Designing an antibody Fv against ribosomal protein bL27

The target was the large ribosomal subunit protein bL27 of Mycoplasma pneumoniae.

Target sequence (residues unprefixed below): ASKKGVGSTKNGRDSHAKRLGAKKADGQMIRTGQIIYRQRGTRVYPGVNVGLGSDDTLFALSDGLVKYQKFGPKQGKTRVSVVKHKLDA

Starting Fv (H: heavy, L: light, each numbered sequentially): VH: QVQLVQSGAEVKKPGSSVKVSCKASGGTSSNYLISWVRQAPGQGLEYLGWIIHMFLGAKYNEKFKGRVTITADKSTSTAYMELSSLRSEDTAVYYCARREVEDDDGDYPEYWGQGTMVTVSS VL: DVVMTQSPLSLPVTLGQPASISCRSSQSFQDSFGKGLFYWFQQRPGQSPRRLIYKVSNLDSGVPDRFSGSGSGTDFTLKISRVEAEDVGVYYCMQTLEMPYTFGQGTKLEIK

The predicted pose of the binder on its target:
Amino acid sequence: ASKKGVGSTKNGRDSHAKRLGAKKADGQMIRTGQIIYRQRGTRVYPGVNVGLGSDDTLFALSDGLVKYQKFGPKQGKTRVSVVKHKLDA
Amino acid sequence: QVQLVQSGAEVKKPGSSVKVSCKASGGTSSNYLISWVRQAPGQGLEYLGWIIHMFLGAKYNEKFKGRVTITADKSTSTAYMELSSLRSEDTAVYYCARREVEDDDGDYPEYWGQGTMVTVSS
Amino acid sequence: DVVMTQSPLSLPVTLGQPASISCRSSQSFQDSFGKGLFYWFQQRPGQSPRRLIYKVSNLDSGVPDRFSGSGSGTDFTLKISRVEAEDVGVYYCMQTLEMPYTFGQGTKLEIK
Repeated sequence: ASKKGVGSTKNGRDSHAKRLGAKKADGQMIRTGQIIYRQRGTRVYPGVNVGLGSDDTLFALSDGLVKYQKFGPKQGKTRVSVVKHKLDA
Repeated sequence: QVQLVQSGAEVKKPGSSVKVSCKASGGTSSNYLISWVRQAPGQGLEYLGWIIHMFLGAKYNEKFKGRVTITADKSTSTAYMELSSLRSEDTAVYYCARREVEDDDGDYPEYWGQGTMVTVSS
Repeated sequence: DVVMTQSPLSLPVTLGQPASISCRSSQSFQDSFGKGLFYWFQQRPGQSPRRLIYKVSNLDSGVPDRFSGSGSGTDFTLKISRVEAEDVGVYYCMQTLEMPYTFGQGTKLEIK
């Protein structure tokens, strides 16, 4: 209807709210609370030391390195974990 | 600047529960970690657990499994720590601490509450 | 649990002289991420703790440059180049290698 008549006023809308996709790549260091992957729905699943927020955002429950893995039937699903820093040099 | 203000001192009987609050004021970040640490009189520091404010995920020191619960209310920027089945050895000052969660590996400011004395006496 | 062992536990120092506090961990911080998991805290009499050093050697905001941290593996050191009256208090190392996070026993620094 016409009242979306916008006044060209303004855009106070924050455009940062939904940049979907990976925020940390495989092998990258991460700290507790940092976001790993933003998504709508569970395209990537939470693995070890990874939590799933109410908006399906994946976040670290531990400090460590990000590790993406395929799993499930025919390796069709992806999960992401936070693993301890590699113990080999 | 962020300030953390904790609820007041409490005197409790063994077997009861206590719930300490930690209210943040100032600051604009919505992603931060609230940790709970206690210090018995004359003793060192002991870590109880943390909660991630943005996502409400929490982790606990297994020593306190089943007795400690850490929660947060995002609308009031307040975190809570509840300790149940209190014993005399739970007498301590309980601190909350806030660490900002940054996307990079830079400096991440940390703030401490003033402490809440909880005395458990028979 | 990771055990953090401080030495000495009591450290009387003459004003203006250096002080050194050791912390030894029961588990190594040698991996390439591990330095980010070691901290020093200061607790002045009657006050809440405050983070002094993060990532082994980085001074927190507002910490004087007479403080320094060093170490790797299982052995870490906090140094104060010239002790001042305001440095009186208890110093704690802390690890976040694994939960539960643990502190050293504390080193009480006082002016003799």

All structures and outcomes here were computed, and none was confirmed by experiment.

Variant 1. H:Val101Asn + L:Gly34Glu + L:Glu98Asp was made on the starting design, the initial baseline. H:Val101 had rested against Gly33 and Gln34, L:Glu98 had grazed Lys84, and L:Gly34 had lacked a stable contact. The prediction showed no appreciable change in binding. The asparagine packed against Gly33 alone, L:Glu34 brushed Lys84 and His85, and L:Asp98 had no partner. H:Arg99 gained a hydrogen bond to the Thr32 backbone, so gains and losses may have cancelled.

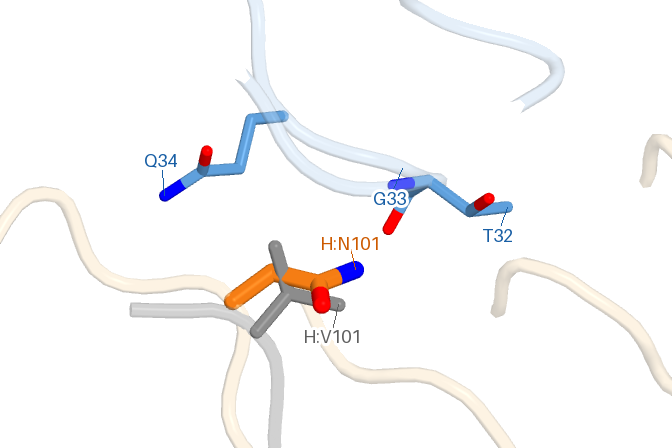
H:Val101Asn beside Thr32, Gly33 and Gln34, with the old side chain gray, the new one orange and target residues blue. Dashes in these pictures mark polar contacts in a single prediction; the text counts only contacts that most of the models share.

Variant 2. H:Val101Asn + L:Gly34Glu again replaced the valine beside Gly33 and Gln34 and the unengaged glycine. Predicted affinity was essentially unaltered, and the baseline stayed. In a shifted pose, H:Asn101 lay against Gly33 and hydrogen-bonded to Gln34 through its own backbone. L:Glu34 only skimmed Lys84 and Leu87, probably too loosely for its charge to help.

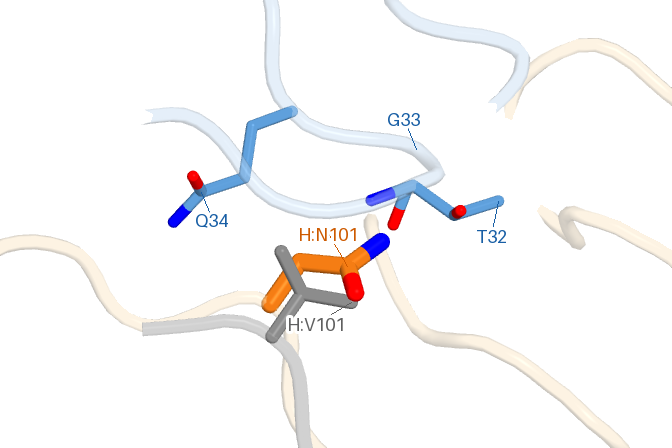
H:Val101Asn with target Thr32, Gly33 and Gln34.

Variant 3. H:Phe55Lys + H:Val101Gln + H:Tyr108Glu + L:Leu37Lys altered three loops. H:Phe55 had covered Ile35, Thr57 and Phe59, H:Val101 had met Gly33 and Gln34, H:Tyr108 had grazed Arg31, and L:Leu37 had leaned on Asp63. This variant's predicted binding was far weaker than the baseline's, and it was dropped. The binder could not be placed reliably, leaving its new contacts unknown. Replacing hydrophobic packing groups with charges plausibly hurt, but no single mutation could be blamed.

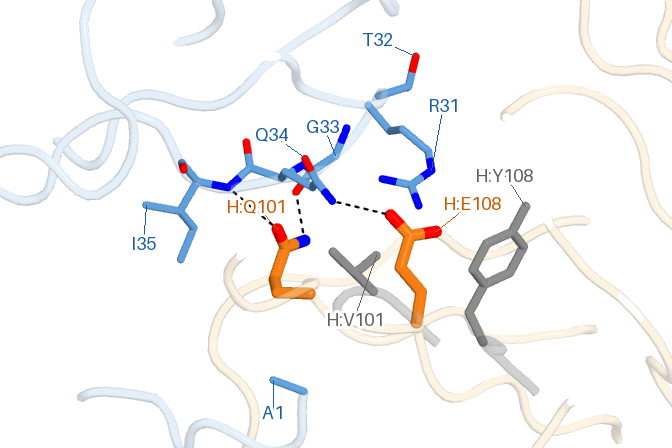
H:Val101Gln + H:Tyr108Glu with the target stretch from Arg31 to Ile35.

Variant 4. H:Val101Asn + L:Phe33Tyr changed the valine at Gly33 and Gln34 and a ring that had touched Met29, Asp63, Gly64 and His85. Upon mutation, the complex was predicted to form about as readily, so the baseline stood. L:Tyr33 contacted Met29, Gly64, Leu65 and Lys84, and the new residues hydrogen-bonded to the Gly33 and Lys84 backbones, respectively. The pose moved, taking H:Phe55 from Ile35 and Thr57 toward Gly51 and Leu52, which perhaps offset those bonds.

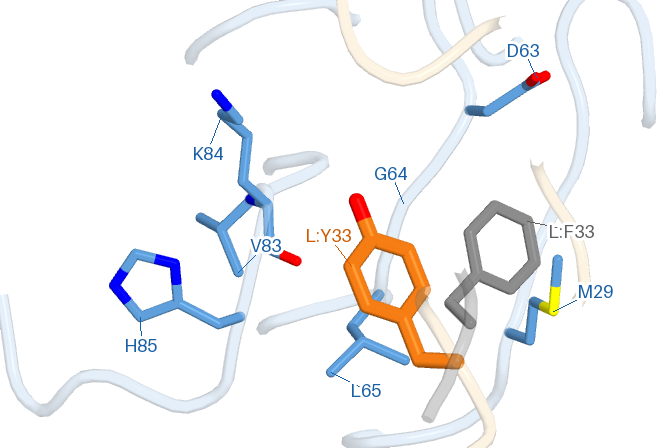
L:Phe33Tyr with target Met29, Gly64, Leu65 and Lys84.

Variant 5. H:Val101Asn + L:Gly36Ala + L:Glu98Asp replaced the same valine, a glycine whose backbone had bonded to Arg31, and the glutamate near Lys84. The combination was predicted to be slightly affinity-enhancing and became the baseline. As the pose adjusted, the H:Asn101 backbone bonded to Gln34, H:Arg99 bonded to the Thr32 backbone, and L:Phe33 reached Leu65 and Lys84, while L:Ala36 hardly met Arg31. Alanine restricts a backbone more than glycine and may have steadied CDR-L1, although it was not tested alone.

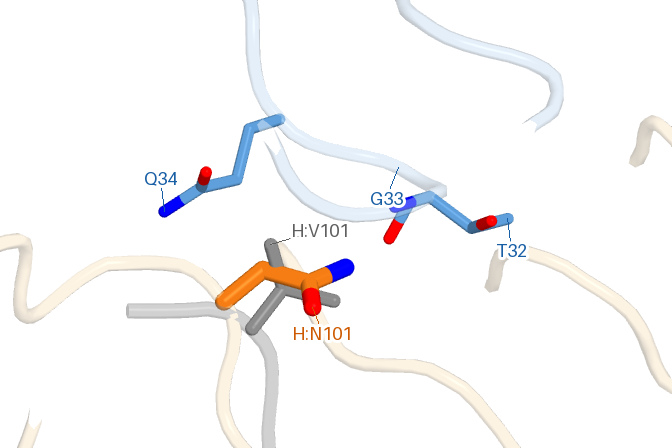
H:Val101Asn near target Thr32, Gly33 and Gln34.

Variant 6. H:Phe55Ile + H:Arg99Gln + L:Lys55Tyr replaced the ring on Ile35, Thr57 and Phe59, the arginine engaging Arg31 and Thr32, and a lysine near the similarly charged Arg31. The predicted change in binding was a large decrease, and the variant was discarded. In an altered pose, H:Gln99 hydrogen-bonded to Arg31 and L:Tyr55 met Met29 and Arg31, but H:Ile55 retained only Phe59. Losing the broad ring and the Thr32 bond probably outweighed any relief of charge repulsion.

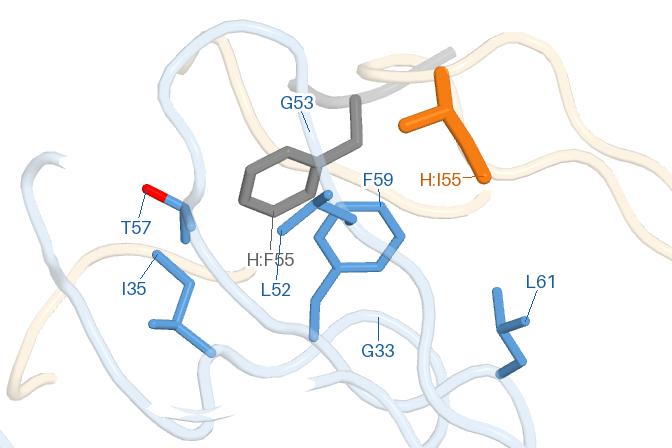
H:Phe55Ile with target Ile35, Thr57 and Phe59.

Variant 7. H:Asp103Glu + L:Phe33Tyr lengthened an acid that had grazed Gln34 and added a hydroxyl to the ring on Met29, Gly64, Leu65 and Lys84. Modelled affinity remained in the same class, and neither mutation was kept. H:Glu103 bonded to Lys24 through its backbone, L:Tyr33 touched Met29, Leu65 and Lys86, and H:Asp105 gained a salt bridge to Lys24. These conservative swaps seemingly exchanged contacts of similar worth.

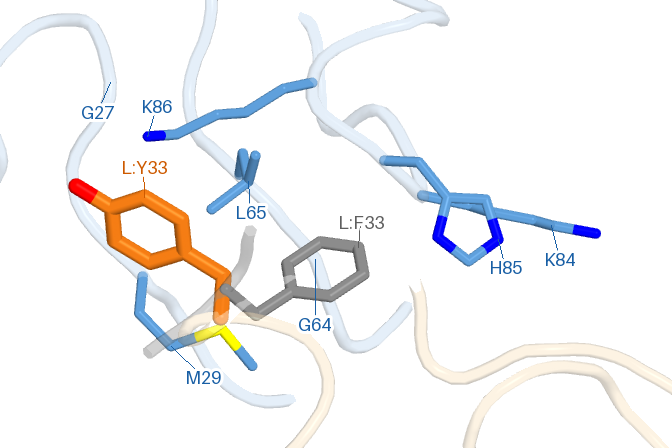
L:Phe33Tyr with target Met29, Leu65 and Lys86.

Variant 8. H:Tyr108Pro + L:Gln30Glu + L:Phe33Tyr changed a tyrosine lying against Arg31, an unengaged glutamine, and the same light-chain ring. Binding was predicted to be on par with the baseline, which was retained. Proline still met Arg31, H:Asp107 formed a salt bridge with that arginine, and L:Glu30 stayed free. L:Tyr33 bonded to the Asp63 and Gly64 backbones, but L:Thr96 lost its bond to Asp63, suggesting an even trade.

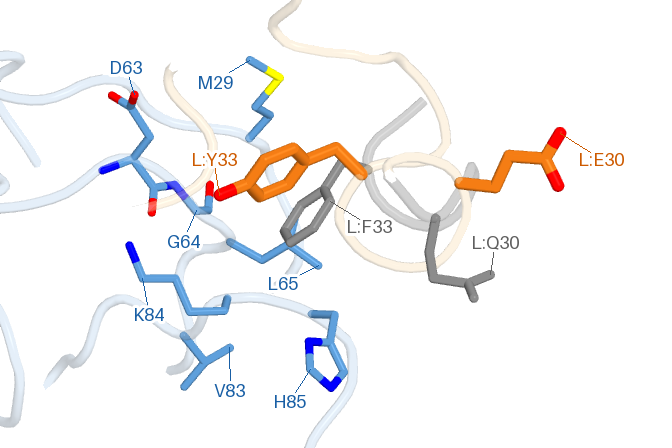
L:Gln30Glu + L:Phe33Tyr with target Asp63, Gly64 and Leu65.

Variant 9. H:Asn101Leu + L:Asn58Thr replaced the asparagine at Gly33 and Gln34 and another with no lasting contact. With these mutations, the modelled complex formed about as readily, leaving the baseline in place. Leucine packed against both target residues, and L:Thr58 remained uninvolved. Apparently the site accepted either a polar or a hydrophobic side chain at H:101.

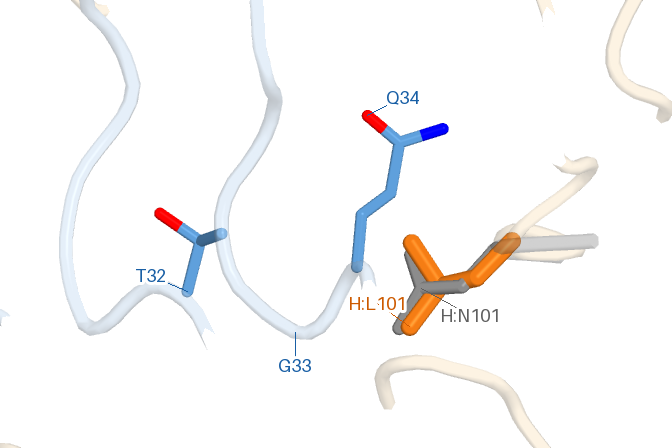
H:Asn101Leu with target Thr32, Gly33 and Gln34.

Variant 10. H:Asn101Val + L:Ser32Lys + L:Phe33Trp + L:Asp98Glu included two reversions. The asparagine had met Gly33 and Gln34, the serine had brushed Lys86, the phenylalanine had covered Met29, Gly64, Leu65 and Lys84, and the aspartate had been free. The set was computed to be affinity-reducing and was rejected. Valine packed on Gly33 and Gln34, L:Lys32 found no partner, and L:Glu98 formed a salt bridge with Lys86. In a shifted pose, tryptophan gained Asp63 and His85 but lost Lys84. Its bulk, or the added positive charge near target lysines, may have been costly.

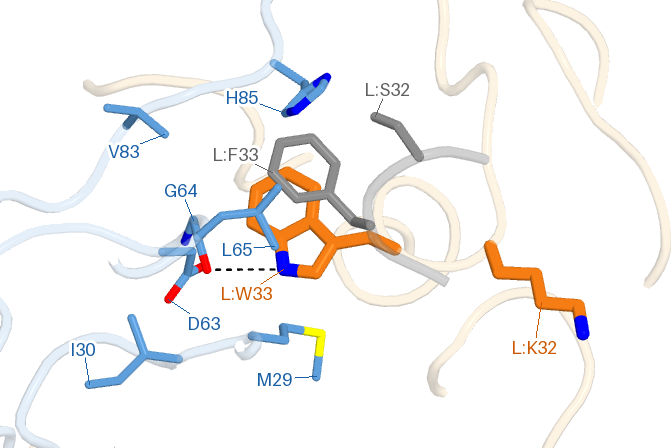
L:Ser32Lys + L:Phe33Trp with target Met29, Asp63, Gly64, Leu65 and His85.

Variant 11. H:Glu100Asp + L:Met99Phe changed residues in CDR-H3 and CDR-L3 that had made no consistent target contact. Predicted binding showed an increase, and this became the baseline. Neither new residue engaged the target, so contacts did not explain the gain. An effect on loop shape or internal packing was possible.

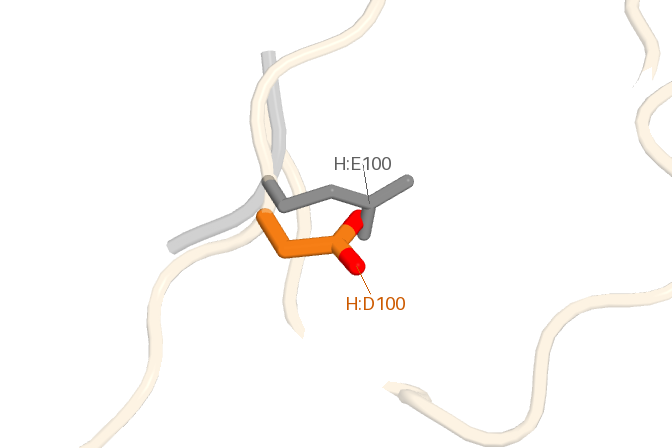
H:Glu100Asp, with no target residue near enough to draw.

Variant 12. L:Phe33Tyr + L:Gly34Glu altered the ring on Met29, Gly64, Leu65 and Lys84 and its unengaged neighbour. Expected affinity was effectively unaltered, and the baseline held. Tyrosine preserved those contacts and bonded to the Lys84 backbone, while glutamate skimmed Lys84 and His85. The new hydrogen bond may merely have replaced one with water.

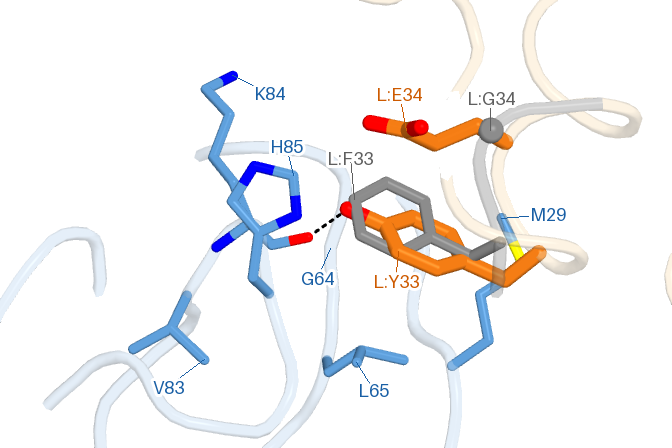
L:Phe33Tyr + L:Gly34Glu with target Met29, Leu65, Lys84 and His85.

Variant 13. H:Gly106Asp + L:Phe33Tyr paired the same ring mutation with replacement of a glycine that had lacked a target partner. This variant's computed binding roughly matched the baseline's, and it was set aside. H:Asp106 found no partner either, while L:Tyr33 added bonds to the Lys84 and His85 backbones. Extra polar contacts there again seemed to be worth little.

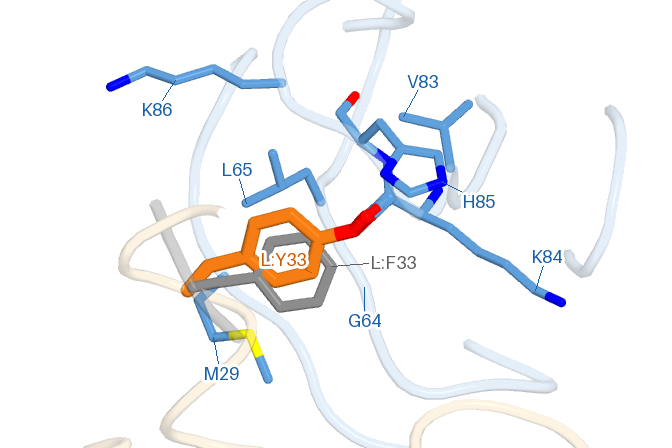
L:Phe33Tyr with target Met29, Leu65, Lys84 and His85.

Variant 14. H:Asn101Val + L:Ala36Gly + L:Asp98Glu restored three starting residues. The asparagine had contacted Gly33 and Gln34, the alanine's backbone had bonded to Arg31 in this baseline, and the aspartate had been free. Upon reversion, the complex was predicted to form less readily, so the baseline remained. Valine kept the packing, but L:Gly36 only grazed Arg31, H:Arg99 lost its Thr32 bond, and L:Phe33 left Leu65 and Lys84. Together with variant 5, this suggested that the replaced trio helped position neighbouring residues.

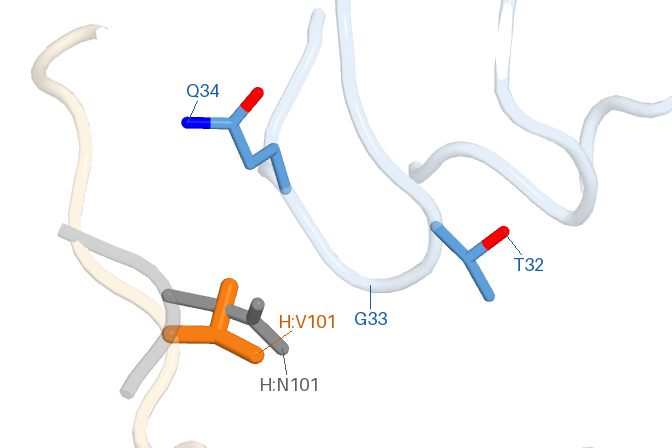
H:Asn101Val with target Thr32, Gly33 and Gln34.

Variant 15. H:Gly57Ala + H:Asp103Glu + L:Phe33Tyr + L:Gly34Glu changed two unengaged glycines, an aspartate lightly touching Lys23, Lys24 and Ile35, and the ring on Met29, Gly64, Leu65 and Lys84. The combination was predicted to be affinity-enhancing and was adopted. H:Ala57 packed against Phe59 and H:Glu103 against Lys23, while L:Tyr33 held Met29, Leu65 and Lys84, and L:Glu34 brushed Lys84 and His85. Because the light-chain pair had been neutral in variant 12, the heavy-chain pair probably mattered, perhaps through the new methyl group on Phe59.

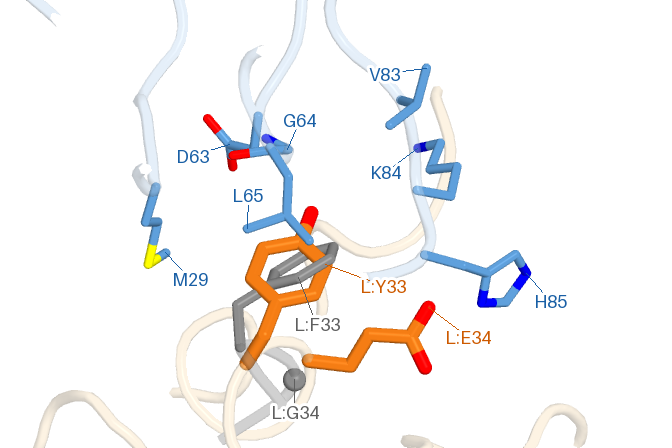
L:Phe33Tyr + L:Gly34Glu near target Met29, Leu65, Lys84 and His85.

Variant 15 was the best overall, with predicted binding far stronger than at the start. It also carried the mutations of variants 5 and 11.

Final sequence: VH: QVQLVQSGAEVKKPGSSVKVSCKASGGTSSNYLISWVRQAPGQGLEYLGWIIHMFLAAKYNEKFKGRVTITADKSTSTAYMELSSLRSEDTAVYYCARRDNEEDDGDYPEYWGQGTMVTVSS VL: DVVMTQSPLSLPVTLGQPASISCRSSQSFQDSYEKALFYWFQQRPGQSPRRLIYKVSNLDSGVPDRFSGSGSGTDFTLKISRVEAEDVGVYYCMQTLDFPYTFGQGTKLEIK

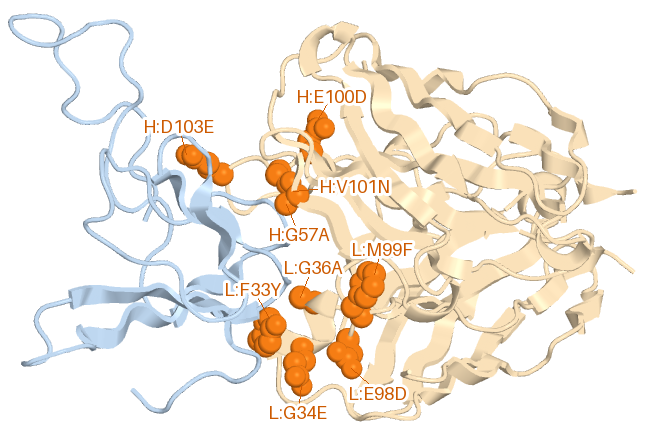
The whole final complex, with the target pale blue, the binder pale orange and side chains that differ from the start as orange spheres.

Against this target, the predictions favored a hydrophobic CDR-H2, with H:Trp50, H:Ile52, an aromatic H:Phe55 and a small H:Ala57 covering Thr32, Ile35, Thr57, Phe59 and Leu61. The loop from Arg31 to Gln34 suited hydrogen-bonding partners, supplied by H:Asn31, H:Arg99, H:Asn101, L:Tyr39 and the backbones of H:Glu102 and L:Ala36, although leucine was tolerated at H:101. Acidic H:Glu103 and H:Asp105 faced Lys23 and Lys24. Phenylalanine or tyrosine at L:33 covered Met29, Leu65 and Lys84, while L:Leu37 and L:Thr96 held Asp63. The pair H:Asp100 and L:Phe99 was favored without direct contact.

The predictions disfavored combinations that put charges at hydrophobic packing positions, removed H:Phe55 together with H:Arg99, or placed lysine and tryptophan at L:32 and L:33. Each warning came from several simultaneous mutations, and additional hydrogen bonds alone were a poor guide to stronger predicted binding.